# A minibinder for Ambispora 11849_t:CDS:1

The target is 11849_t:CDS:1 from Ambispora, possibly a single domain of it.

Target sequence: MVIAMPMPTPEPKKKKKPASHSGDGTFFDPGLGACGTTANDNSMIVALAAPDFDPSTPNGNPNKNSLCGKRVRIFRNEKSVDAIVQDRCPPCKSGDIDMSPAVFKHIANPSEGRILVSWQYI

Starting binder: MLTEEEAREIRVNNIRFLLRAFGETLPTAEEAVEALLRFARENAEEAARKGYEFTREEIRRVYDAVRAAQ

The predicted pose of the binder on its target:
């Protein structure tokens, strides 16, 4: 018997799910990142704060950090955006998230510079 | 240890990046100057960390060079 899989209904936006992390959102000029990948303005990537990234870095090799490639959802007011962890932000404080321009532009105008965000792993 | 030339190239690349990130056409060099100086002033901690501290002359020169190349 062949059972046709129903089309999944669209999931509601997760902006109401309690956020696990919060801090300042900023943007940066991507390039070769701590995870060993190269990105640019249009890549949907983030850099996590060093205190949030470094505990998962084995033997001082950031390319092997288990957070590399993890997905995050970032919330600001009524907006959200998804991105991939690919970099490390050395001057950031725990909870801060540094975004590629493409990610930042989904939830803010670049002229705002530094915004308050919440975010979670997904 | 950065040379003067390397430091200047970093500032030039940062101006190019910010002009690109703003994503809108700034019709004149003066508008670009005001936008980037305002950004650095309103975001002073970020500007200091990321090297976004420019003179008006530096912004104008990079803007004009970018426009001349288009």
């Amino acid at each position: 018997m062949v059972i046709a899989m129903p089309m999944p209904t669209p999931e509601p936006k997760k902006k109401k799910k309690p956020a696990s992390h919060s801090g300042d959102g900023t943007f940066f000029d991507p390039g070769l990142g701590a995870c060993g990948t190269t990105a640019n303005d249009n890549s949907m990537i983030v850099a996590l704060a060093a205190p949030d990234f470094d505990p998962s870095t084995p033997n001082g090799n950031p390319n092997k950090n288990s957070l590399c490639g993890k997905r995050v959802r970032i919330f600001r007011n009524e907006k959200s955006v998804d991105a991939i962890v690919q970099d490390r932000c050395p001057p950031c404080k725990s909870g801060d998230i540094d975004m590629s321009p493409a990610v930042f532009k989904h939830i803010a105008n670049p002229s705002e510079g530094r915004i308050l965000v919440s975010w979670q792993y997904i | 240890m950065l040379t003067e030339e390397e430091a200047r190239e970093i500032r030039v690349n940062n101006i190019r990046f910010l002009l690109r990130a703003f994503g809108e056409t700034l019709p004149t060099a003066e508008e670009a100057v005001e936008a980037l100086l305002r950004f650095a002033r309103e975001n002073a901690e970020e500007a200091a960390r990321k090297g976004y501290e420019f003179t008006r002359e530096e912004i104008r020169r990079v803007y004009d060079a970018v426009r001349a190349a288009q």

All structures and binding outcomes here are computed predictions, not laboratory measurements.

## Around the target's F27

The first mutant, with F39->Y and Y52->M, is expected to be a far weaker binder than the starting design. That design remains the template, the best so far and the basis for the next mutant. Its F39, on the second helix, rests against target F27, S111 and G113, while its loop residue Y52 only grazes target F27. The mutant cannot be placed reliably on the target, so we cannot tell whether the added hydroxyl or the lost ring is responsible.

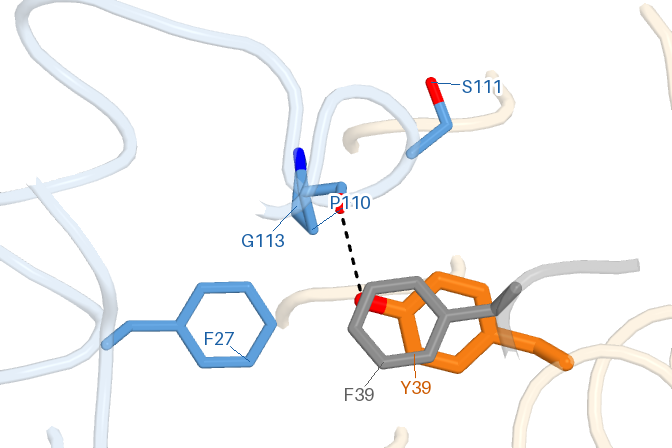
F39->Y near target F27, P110, S111 and G113, with the old side chain gray, the new one orange and target residues blue. In every panel, a dashed line is a polar contact in that particular model; the text follows the consensus of the predictions, so the two can differ.

With A21->I, on the first helix, we expect a far stronger binder. The alanine offers a backbone hydrogen bond to target K105. Isoleucine gives that up and instead lies against target P101 and P110, while binder F17 loses contact with target D41. Proline rings present nonpolar surface, and the larger side chain probably covers what alanine leaves open. This mutant becomes the template.

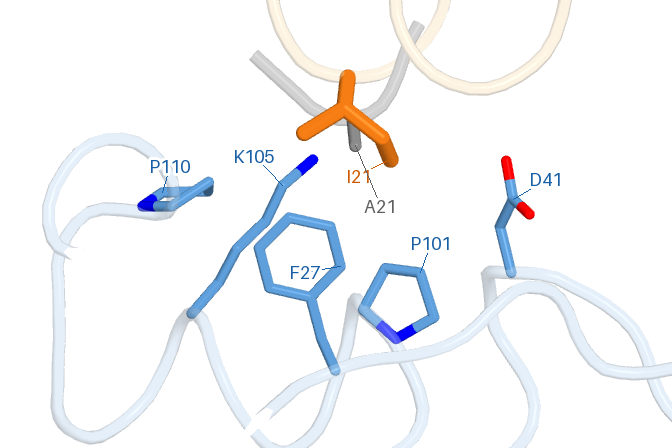
A21->I among target F27, D41, P101, K105 and P110.

F17->V together with K50->V is expected to give a far weaker binder. In the template, F17 on the first helix spans target F27, F28, D29 and P101. K50, on the third helix, hydrogen bonds to the backbone of target F27, touches F28 and forms a salt bridge with D98. No dependable complex emerges for the mutant. Valine has neither the ring's breadth nor lysine's charge, so either replacement could be costly.

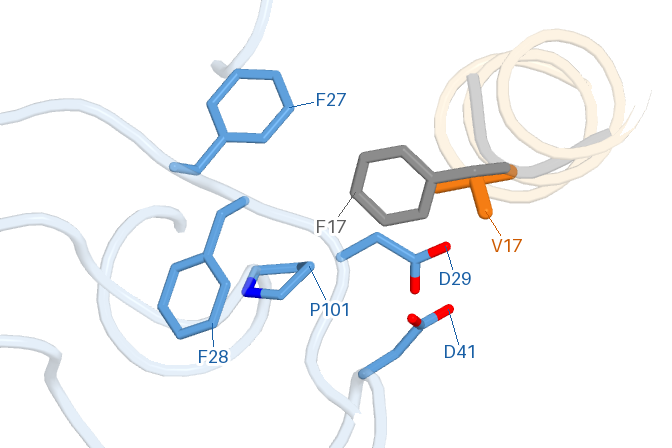
F17->V, overlaid on the template's pose, near target F27, F28, D29 and P101.

## The binder's second and third helices

Combining F39->R with E46->D yields what should be a far weaker binder. The template's E46, on the third helix, lies against target T26 and pairs with R114, although it also sits near the like-charged D98. The mutant's position on the target is uncertain. Arginine may bring charge into a site suited to a nonpolar ring, and the shorter aspartate may fall short of target R114.

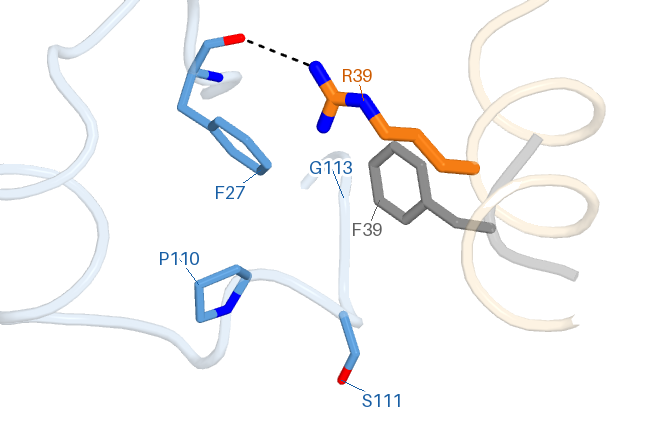
F39->R beside target F27, P110, S111 and G113.

For N43->L with R49->H, the expectation is a far weaker binder. Binder N43, in a loop, skims the target from S111 to R114. Binder R49, on the third helix, leans on target P91 close to the positive R114. The mutant has no reliable binding geometry, and these modest template contacts do not explain so large a loss.

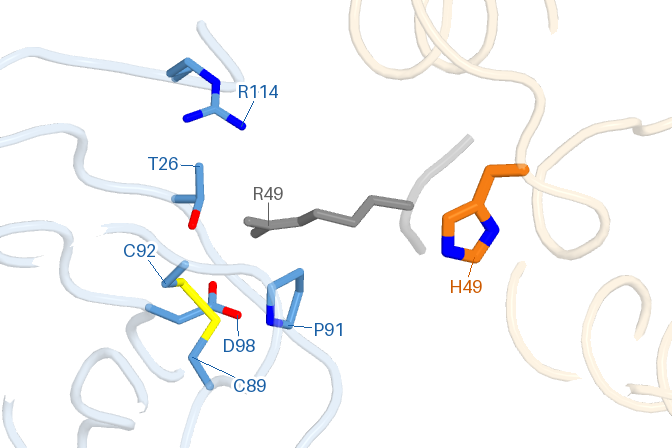
R49->H, overlaid on the template's pose, near target T26, P91, D98 and R114.

The mutant carrying F39->M and R49->E is expected to be a far weaker binder, and the template stays as it is. Glutamate could in principle complement target R114, while methionine trades the flat ring against target F27 for a flexible chain. Without a trustworthy complex, neither idea can be checked here.

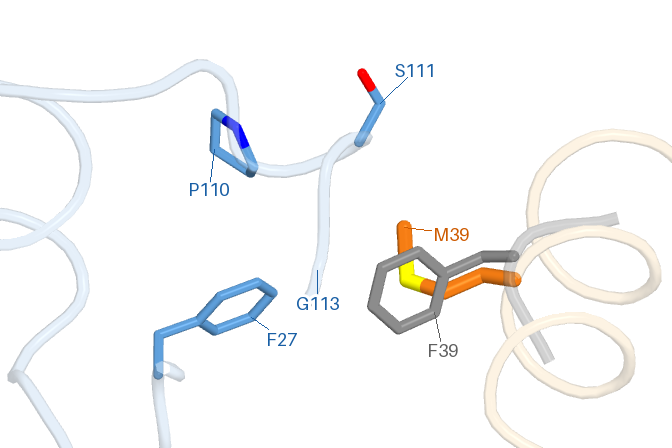
F39->M, overlaid on the template's pose, beside target F27, P110, S111 and G113.

## The proline patch and the interface rim

A weaker binder is expected from I21->L with F22->M, both on the first helix. Leucine keeps isoleucine's contacts with target P101 and P110 and also reaches F27. Methionine keeps target P110 but loses S111, which the phenylalanine also covers. Binder K50 slips away from target F28 too. The lost ring is a plausible cause, but this pair cannot establish it.

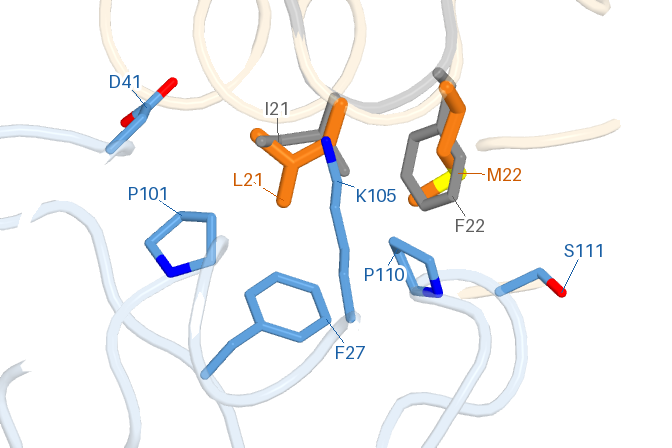
I21->L and F22->M near target F27, P101, P110 and S111.

E42->D and Y52->W together are expected to make a stronger binder. Position 42, on the second helix, has no lasting contact with the target as either acid. At position 52, tyrosine only brushes target F27, whereas tryptophan settles against both F27 and F28. Its larger ring system is the likelier source of the gain, though neither replacement is tried alone. Both enter the template.

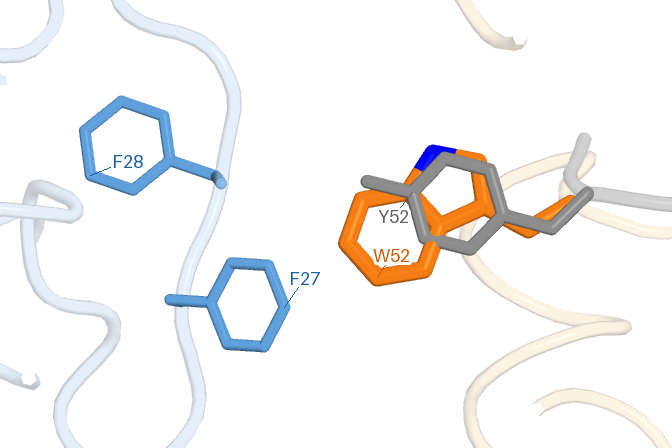
Y52->W beside target F27 and F28.

N13->R, on the first helix, is expected to be about as strong a binder as the template and is not kept. Asparagine makes no persistent target contact, and arginine adds a salt bridge to target D29. An ion pair exposed to water often gains little, because both charges are already well solvated, and that may be the case here.

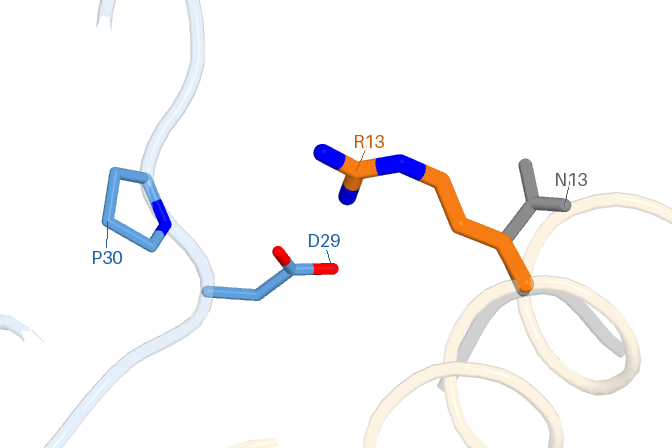
N13->R near target D29 and P30.

## The third helix and the target's strands

With L18->A and E46->Y, the mutant is expected to be a weaker binder. Alanine, on the first helix, loses leucine's light touch on target F27. Tyrosine gives up glutamate's salt bridge to target R114, but contacts T26, F27 and G113 and hydrogen bonds to the F27 backbone. Binder E45 and R49 gain salt bridges to target R114 and D24, respectively. However, binder F39 comes away from target F27, so the new contacts may come at the expense of more valuable packing.

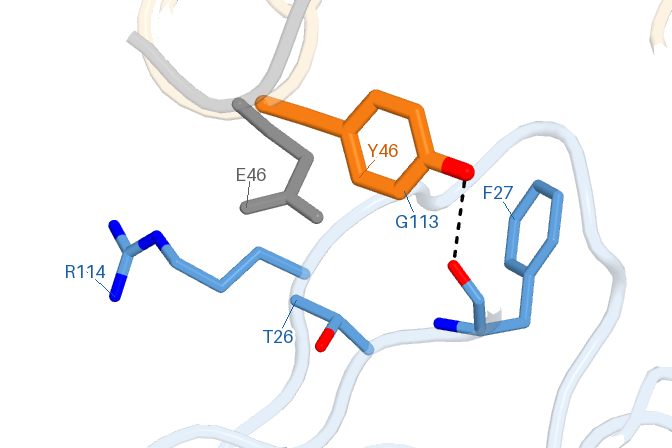
E46->Y among target T26, F27, G113 and R114.

On its own, K50->Y is expected to produce a far weaker binder. Lysine both hydrogen bonds to the backbone of target F27 and pairs with D98, while tyrosine manages only a hydrogen bond to D98. Binder W52 also loses target F27. Binder E45 gains a salt bridge to target R114 and binder E46 no longer sits near target D98, but these shifts do not compensate. A long, positively charged side chain seems to suit this site, where it can serve both a backbone carbonyl and an acid.

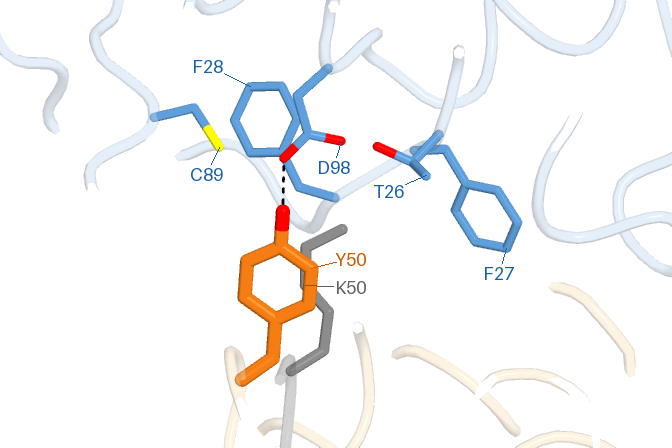
K50->Y near target T26, F27, F28 and D98.

We expect a stronger binder from E46->L with R49->E. Leucine keeps the contact with target T26, adds G113 and removes a negative charge from beside D98. The salt bridge to target R114 passes from position 46 to the new E49, replacing a like-charge encounter at the cost of arginine's contact with target P91. The replacements appear complementary, and both join the template. R49->E also accompanied F39->M earlier, which now casts suspicion on that methionine, although the background differs.

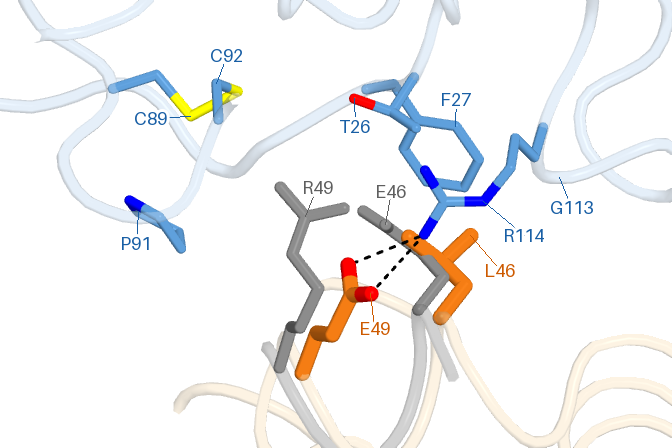
E46->L and R49->E near target T26, P91, G113 and R114.

## The first helix and neighboring sites

The pair L18->Y and R20->N is expected to give a far weaker binder. The template's R20 forms salt bridges with target D29 and D41, whereas the shorter, neutral asparagine keeps only a hydrogen bond to D41. Tyrosine presses on target F27 more than leucine does, but binder W52 loses its contact there. Lost charge pairing and crowding around target F27 are both possible causes.

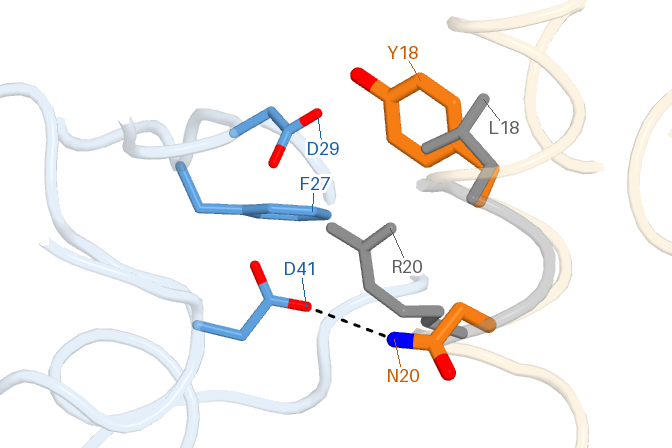
R20->N and L18->Y near target F27, D29 and D41.

F17->K with E49->L should be a far weaker binder. Lysine stays against target D29 and forms a salt bridge with it, but abandons F27, F28 and P101. Leucine touches target P91 and gives up the salt bridge to R114. Elsewhere, binder I21 gains a backbone hydrogen bond to target K105, and binder N43 loses one to the backbone of target S111. An ion pair is probably a poor substitute for the ring's broad coverage, though position 49 may share the blame.

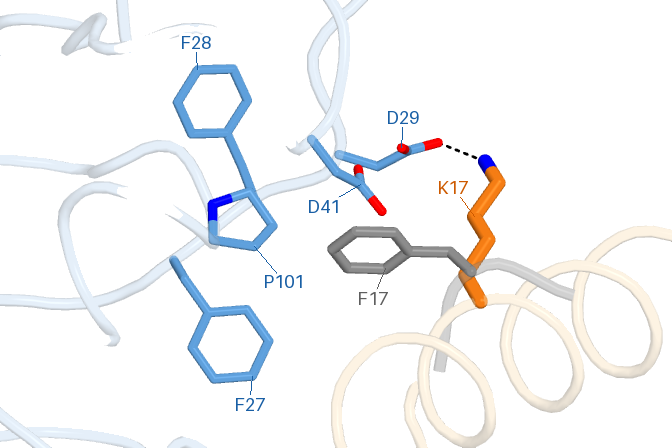
F17->K among target F27, F28, D29, D41 and P101.

Introducing L18->Q and K50->S is expected to leave a far weaker binder. The mutant has no credible placement on the target. Binder L18 is only marginally in touch with target F27, whereas serine at position 50 lacks the length and charge that lysine uses to engage target D98 and the F27 backbone. This fits the tyrosine result at position 50, although glutamine may also contribute.

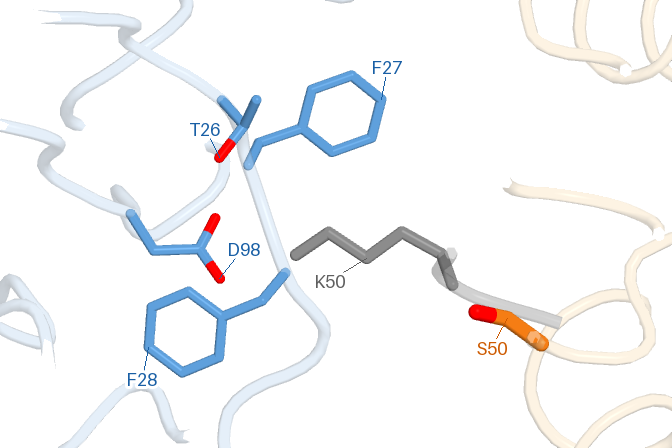
K50->S, overlaid on the template's pose, near target T26, F27, F28 and D98.

For I21->E with F39->W, a far weaker binder is expected. The template's I21 covers target F27, P101 and P110. Glutamate keeps only P101 of these, and its new salt bridge to target K105 places it near the like-charged D41. Tryptophan preserves phenylalanine's contacts and adds a hydrogen bond to the backbone of target P110. Binder F17 and L46 also gain contact with target D41 and R114, respectively. The charge on the nonpolar patch is the more obvious suspect, but tryptophan's bulk cannot be excluded.

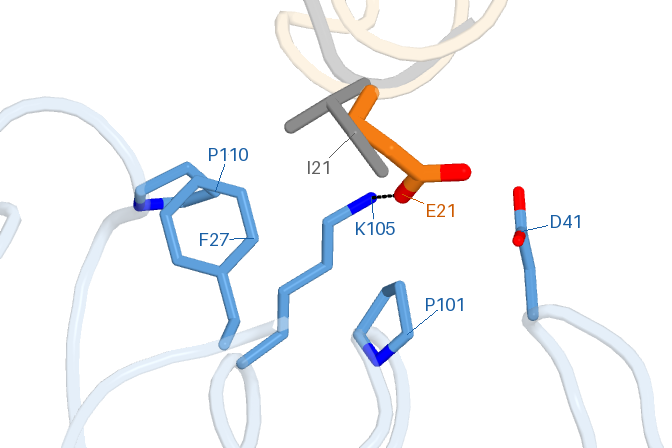
I21->E among target F27, D41, P101, K105 and P110.

I21->L alone is expected to be neither a stronger nor a weaker binder to any clear degree, so isoleucine stays. Leucine retains target F27 and P101 while losing P110. The site seems to accept either branched hydrophobic residue. This points to F22->M as the cost in the earlier pair, although the template has changed since then.

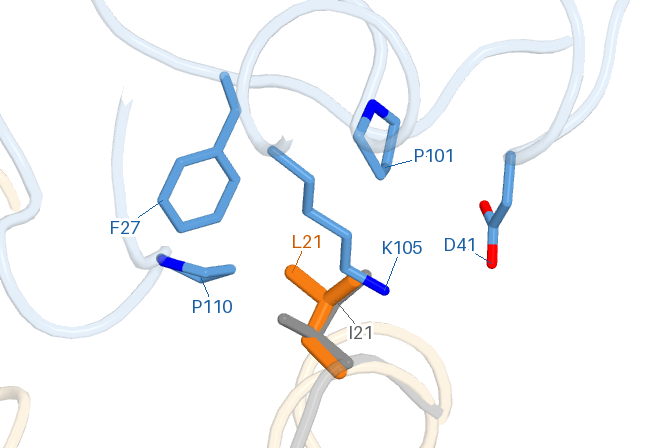
I21->L among target F27, D41, P101, K105 and P110.

## The whole interface

The best design carries A21->I, E42->D, E46->L, R49->E and Y52->W. It is expected to be a far stronger binder than the starting design, and its interface is predicted with confidence.

Final binder: MLTEEEAREIRVNNIRFLLRIFGETLPTAEEAVEALLRFARDNAELAAEKGWEFTREEIRRVYDAVRAAQ

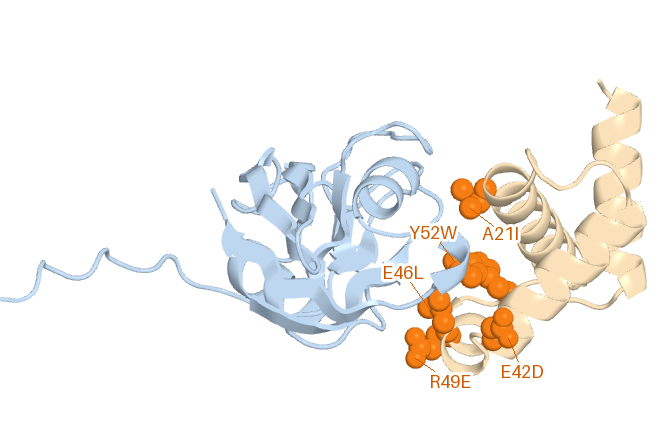
The final complex, with the target pale blue, the binder pale orange and side chains that differ from the start as orange spheres.

The predictions favor a nonpolar center built around target F27, with aromatic rings at binder positions 17, 39 and 52. Position 21 calls for isoleucine or leucine over the target's proline patch, beside binder F22 against target P110 and S111. Leucine at position 46 suits target T26 and G113 when paired with glutamate at 49.

Around that center, the favored charges complement the target's: binder R20 for target D29 and D41, binder K50 for target D98 and the F27 backbone, and binder E49 for target R114. Binder N43 adds a hydrogen bond to the backbone of target S111. Single replacements support positions 21 and 50 most directly, while the other preferences rest on paired replacements and modelled contacts.

The predictions argue against replacing K50, giving up the phenylalanines at 17, 22 and 39, or putting charge on the nonpolar center. They also give little reason to chase an extra salt bridge or hydrogen bond, especially when it disturbs the packing around target F27.